Researcher: The target is a peptidase M15 family protein from Rickettsieae: MYKKLSRKYYIPYFTHSELACKQTGKIVLAEGFAEKLIELRNIFGKSMPVVSGCRTREYNTKIKGAKNSFHIYDYPHHSGKGCCAVDIATTDSNYRGNLTALAWSLGWSVGIHKNFLHIDRRIDYTTSNQIMFLYD

The starting nanobody, numbered sequentially like the target, is: QVQLVESGGGLVQAGGSLRLSCAASGSIFSSFAMGWYRQAPGKQRELVATIISGGNTFYADSVKGRFTISRDNAKNTVYLQMNSLKPEDTAVYYCRHLFLQEKTFLDYWGQGTQVTVSS

Folding the sequences together gives this model.
Amino acid sequence: MYKKLSRKYYIPYFTHSELACKQTGKIVLAEGFAEKLIELRNIFGKSMPVVSGCRTREYNTKIKGAKNSFHIYDYPHHSGKGCCAVDIATTDSNYRGNLTALAWSLGWSVGIHKNFLHIDRRIDYTTSNQIMFLYD
Amino acid sequence: QVQLVESGGGLVQAGGSLRLSCAASGSIFSSFAMGWYRQAPGKQRELVATIISGGNTFYADSVKGRFTISRDNAKNTVYLQMNSLKPEDTAVYYCRHLFLQEKTFLDYWGQGTQVTVSS
């Protein structure tokens, strides 16, 4: 069952278009995810430009995303039943190192790509431990 | 293969100060991040402060301006200077050290040191 966004899920710092699915324009976040994203942003203290948030399963496949990506909101594959991942645009080495270390310290899993950082809250919705990985 | 040993905890009056130390020993890899966490009875463990390999620091809002994290790379030691202590700071404090080795992150925790702040 999807968690419908309410006025309580308005996300400071982040625009609707940043978080919305590119295909549908919809935002469906896993319960509790917005609070964790706000916590990270507050402590980090710098802009976090989101280049990908919510994805339908169809859109995720189209862009060659992982089969059970934590960006997916319209197919339940974890207990949160919504998106619990964002990709943050960055190529600056200092920015990338700082955000990676802080996100990990706050319980996020982190994927490091040359053009962005993927961060997700899989530990809140699955039995998985935190992981950190590099994109090819 | 890495052991983290915290020290410097104890009982202190409100308004006082303590300095925590965490020494890393054993097979030491490239340090990526070091940090302090705390857990009060019945509460979840929370980040207090972190320092990364480039020297930048991040603090929880509840301790900003009162606590300072620092490190001594030659001694593989991270410190937490805690000033203006409040009863709400009472907790077990844990050191955490994240190492990077060949695309693998190695995550170690200390056993904890008790900090008690009396009113």

Modeller: All structures and binding outcomes here are computed predictions, not measurements.

Researcher: The binder's Q101 and E102, in CDR3, make no steady target contact. Should Q101G with E102K be considered a gain-of-binding design?

Modeller: Yes, it gains predicted binding and becomes the best design so far. Neither new residue makes steady contact, but binder F105 now packs against the target's W104, while binder R96 loses its hydrogen bond to the target's Q130. The loop may settle differently.

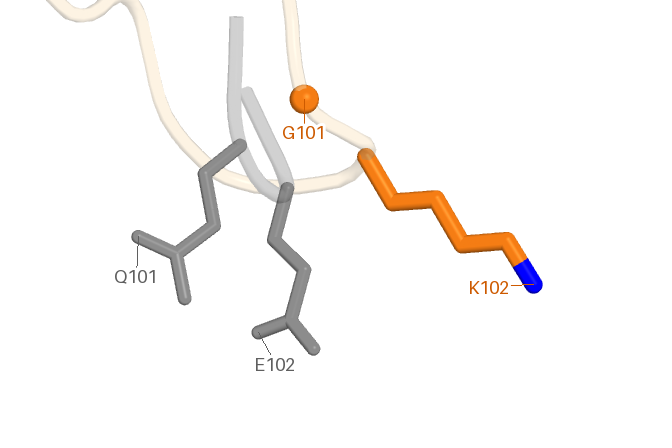
Q101G and E102K, with old side chains gray and new ones orange; target residues, blue in close-ups, are too distant to appear. Dashes in these pictures mark polar contacts in a single prediction; the text counts only contacts that most of the models share.

Researcher: In CDR3, R96 grazes the target's W104, S105 and Q130, and D107 hydrogen-bonds to that tryptophan. With R96K and D107I, what happens to binding?

Modeller: Predicted binding decreases sharply, and no reliable pose emerges. Isoleucine's side chain cannot make that hydrogen bond, but either edit could be responsible.

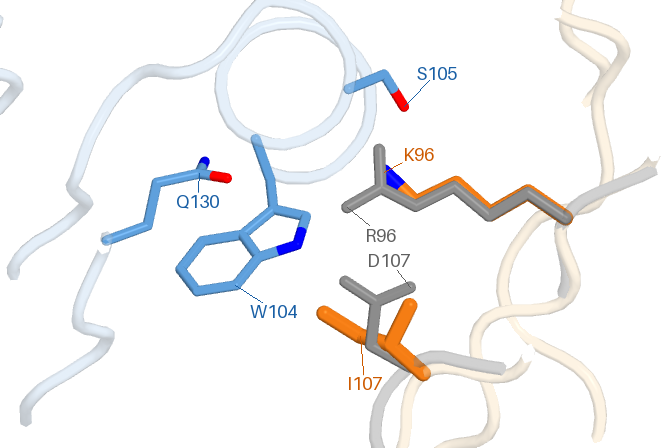
R96K and D107I laid onto the earlier pose, with target W104, S105 and Q130.

Researcher: Y59, in CDR2, only brushes the target's I43. Would swapping the best design so far for Y59W improve our hit?

Modeller: No, it's predicted to be a lateral change, and Y59 stays. Tryptophan also just brushes I43, so the larger ring seems to add nothing.

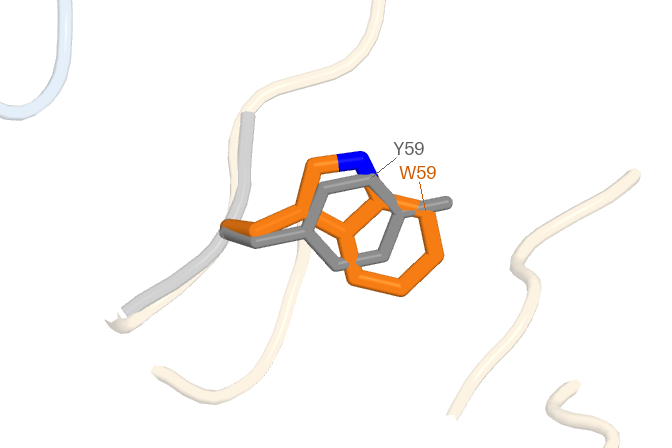
Y59W, with no target residue close enough to draw.

Researcher: I52, in CDR2, rests against the target's N98 and A101, while R96 makes only glancing contacts. Would a design with I52H and R96F beat the best design so far?

Modeller: Probably not; it's predicted to fall far short, with no dependable pose. The rigid rings may fit poorly, though their effects can't be separated.

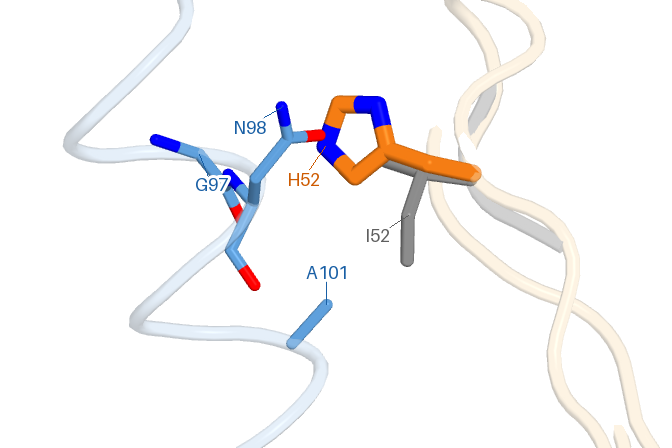
I52H laid onto the earlier pose, with target G97, N98 and A101.

Researcher: Is R96V alone, replacing that lightly touching arginine, predicted to strengthen or weaken binding?

Modeller: Predicted to weaken it greatly, again without a convincing pose. Arginine's sparse contacts don't explain this. Since every replacement design fails, even the one with lysine, its long side chain and guanidinium group may support CDR3 or the interface's edge.

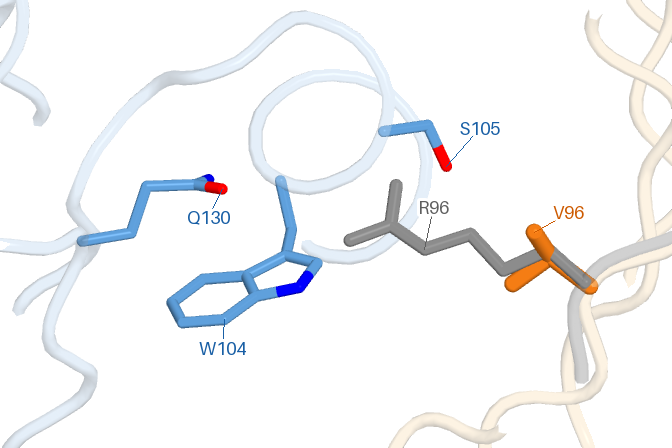
R96V laid onto the earlier pose, with target W104, S105 and Q130.

Researcher: The binder's L98, in CDR3, packs against the target's W104. Should L98N count as a gain-of-binding design?

Modeller: No, it loses predicted binding. The asparagine hydrogen-bonds to W104, and R96 regains its bond to target Q130. However, binder F32 leaves target G97, and binder Y37 and D107 lose their bonds to target S105 and W104. The broad tryptophan ring probably suits a nonpolar neighbour here.

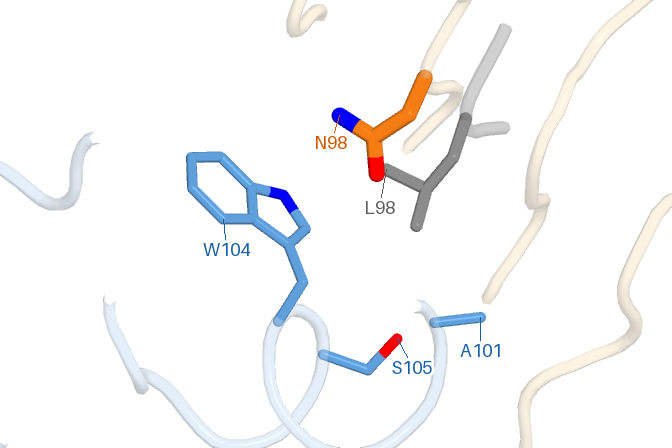
L98N, with target A101, W104 and S105.

Researcher: F32, in CDR1, lies against the target's G97 and A101, and D107 bonds to target W104. What happens to binding with F32L and D107H?

Modeller: Predicted binding decreases. Leucine makes no steady contact, and histidine packs against W104 without the bond. R96 bonds to target Q130, but Y37 loses its bond to target S105, and F105 its packing on W104. Leucine may be too short to reach the helix, though histidine could share the blame.

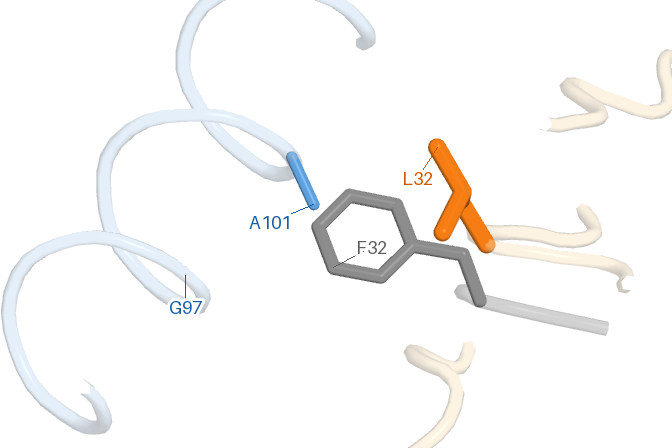
F32L, with target G97 and A101.

Researcher: I52 contacts the target's N98 and A101, and CDR3's F105 covers target W104 and M132. Would switching to I52L with F105L improve our hit?

Modeller: No, it's a large predicted setback. L52 keeps only A101, L105 keeps both partners, and Y37's bond to target S105 disappears. Perhaps branching near the backbone matters at 52, or the flat ring at 105.

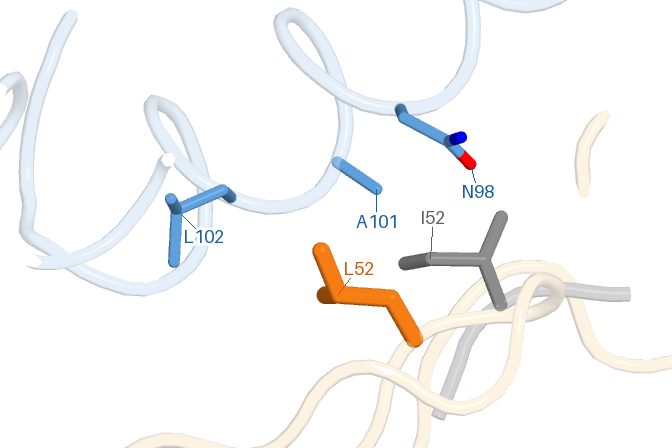
I52L, with target N98, A101 and L102.

Researcher: F58, in CDR2, nestles against the target's I43, F44, N98 and L102. If I52, beside target N98 and A101, changes too, would I52T with F58Y beat the best design so far?

Modeller: Probably not; it's predicted to fall well short, with no trustworthy pose. Tyrosine's hydroxyl might suit that largely hydrophobic patch poorly, but the pair doesn't isolate it.

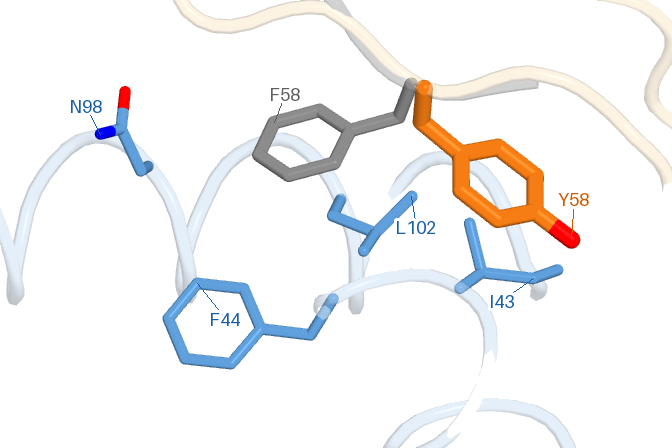
F58Y laid onto the earlier pose, with target I43, F44, N98 and L102.

Researcher: F58 fills that patch, and L98 leans on the target's W104. Is F58L with L98I predicted to strengthen or weaken binding?

Modeller: Predicted to weaken it greatly, leaving the pose uncertain. Both edits stay hydrophobic, so size or shape probably matters at one position or both.

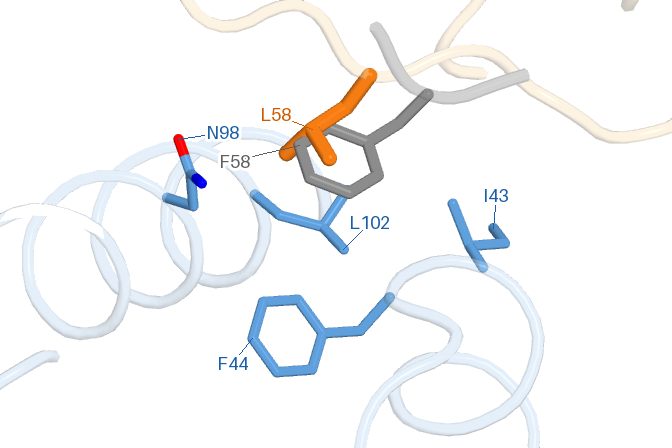
F58L, with target I43, F44, N98 and L102.

Researcher: Should L98I alone, at that contact with target W104, be considered a gain-of-binding design?

Modeller: Yes, it gains predicted binding and is carried forward. Isoleucine still packs against W104; R96 gains a hydrogen bond to the backbone of target S105, while Y37 loses its bond to that serine. Isoleucine's branching may fit the helix better. This also points to F58L as the previous design's problem.

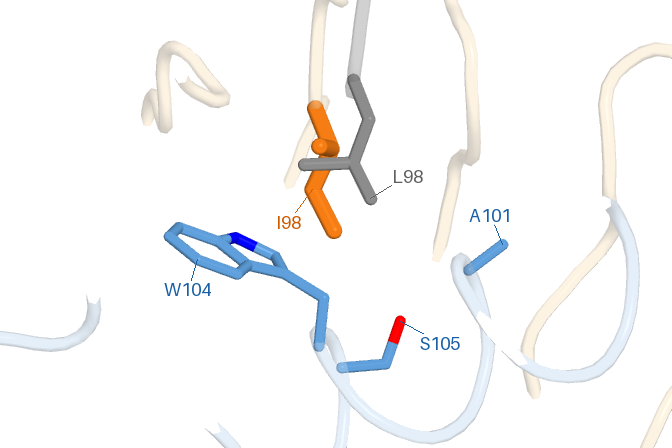
L98I, with target A101, W104 and S105.

Researcher: T57, in CDR2, has no steady target contact, and D107 bonds to the target's W104. What happens to binding with T57A and D107S?

Modeller: Predicted binding decreases. Alanine makes no steady contact either, and serine only skims W104. The lost hydrogen bond may be costly in this setting.

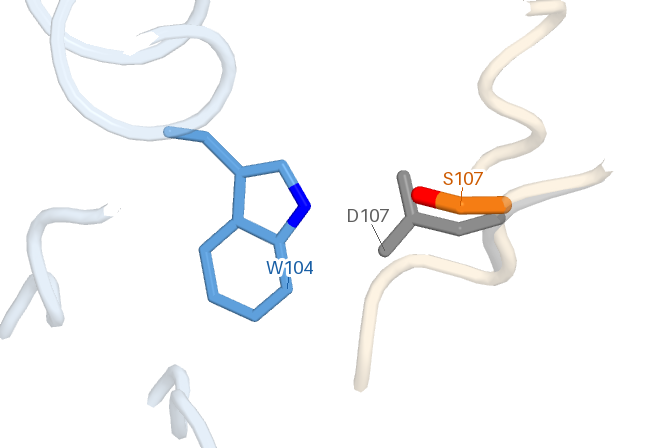
D107S, with target W104.

Researcher: F29, in CDR1, has no lasting target contact, and I52 now packs only against target A101. Would moving to F29S with I52T improve our hit?

Modeller: Yes, a predicted improvement, and both edits stay. S29 makes no steady contact, but T52 hydrogen-bonds to the target's N98. Threonine keeps isoleucine's branching, which leucine and histidine lack, and offers the amide a hydroxyl. That plausibly helps, although F29S may contribute. It also makes F58Y the likelier culprit in the earlier pairing.

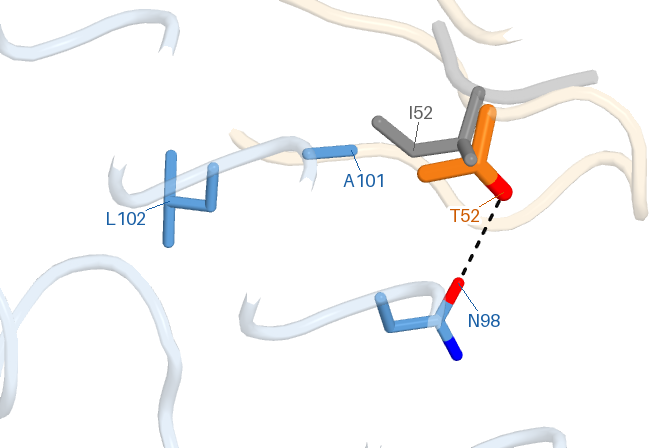
I52T, with target N98, A101 and L102.

Researcher: F32 now rests on the target's T100 and A101, and F58 on target I43, F44, N98 and L102. Would F32I with F58Y beat the best design so far?

Modeller: Probably not; it's predicted to fall far behind, with no reliable pose. Every design replacing either phenylalanine fares worse, suggesting that both rings fit well, though neither is changed alone.

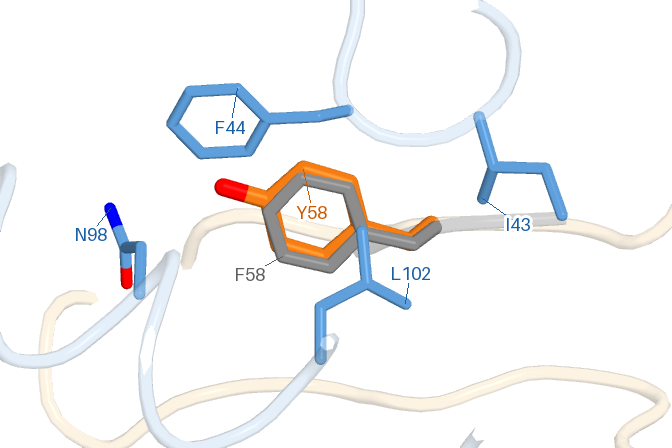
F58Y, with target I43, F44, N98 and L102.

Researcher: S29 has no steady contact, and CDR3's T104 grazes the target's M132. Is S29F with T104P predicted to strengthen or weaken binding?

Modeller: Predicted to weaken it severely, with no credible pose. Earlier designs tolerate F29, so I suspect proline, whose constrained backbone could displace the neighbouring F105.

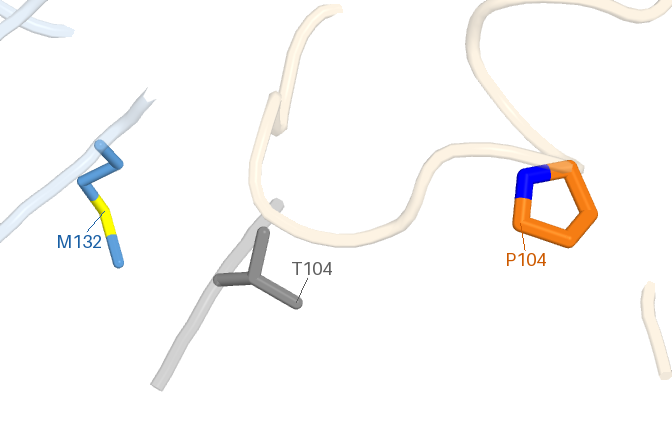
T104P laid onto the earlier pose, with target M132.

Researcher: T57 still lacks steady contact, and D107 still bonds to target W104. With S29 and T52 in place, should T57A with D107S count as a gain-of-binding design?

Modeller: Yes, it now gains predicted binding and becomes the best design so far. As before, A57 makes no steady contact and S107 only skims W104, so the contacts don't explain the reversal. The effect may depend on the intervening edits, or reflect variability in the predictions.

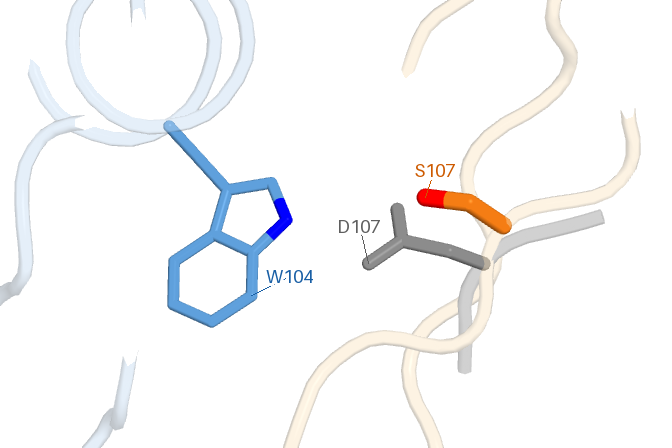
D107S, with target W104.

Researcher: Y59 brushes the target's I43, and F105 packs against target T100, W104 and M132. What happens to binding with Y59K and F105D?

Modeller: Predicted binding decreases sharply, and the pose becomes unreliable. Replacing an aromatic ring with a small charged group on that mostly nonpolar surface is the likelier cause, though Y59K may contribute.

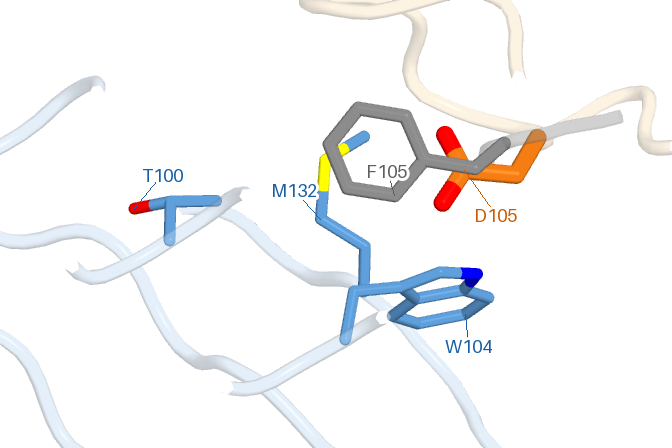
F105D laid onto the earlier pose, with target T100, W104 and M132.

Researcher: Which design is best overall?

Modeller: The one carrying F29S, I52T, T57A, L98I, Q101G, E102K and D107S. It has a confidently modelled interface and far better predicted binding than the start: QVQLVESGGGLVQAGGSLRLSCAASGSISSSFAMGWYRQAPGKQRELVATITSGGNAFYADSVKGRFTISRDNAKNTVYLQMNSLKPEDTAVYYCRHIFLGKKTFLSYWGQGTQVTVSS

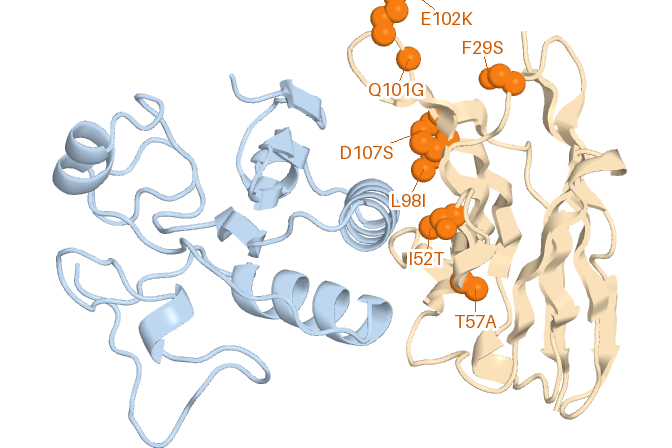
The final complex, with the target pale blue, the binder pale orange and changed side chains as orange spheres.

Researcher: What does this target want from a binder?

Modeller: The predictions favor a close, mostly nonpolar fit along the target's helical surface from N98 to L106. They favor phenylalanine at binder position 58 against target I43, F44 and L102, at 32 against T100 and A101, and at 105 against T100, W104 and M132. At binder position 98 they prefer isoleucine, packing against target W104 and S105.

Polar groups have specific partners: binder T52 and N56 hydrogen-bond to target N98, and framework Y37 to the backbone of target S105. Framework L47 packs against target S105 and L106. N56, Y37 and L47 are never varied, so their alternatives are unknown.

The predictions argue against replacing binder R96, despite its sparse contacts, or putting asparagine at 98. On evidence from paired edits only, they also disfavor smaller side chains for the three phenylalanines, a hydroxyl at 58, a charge at 105 and proline at 104.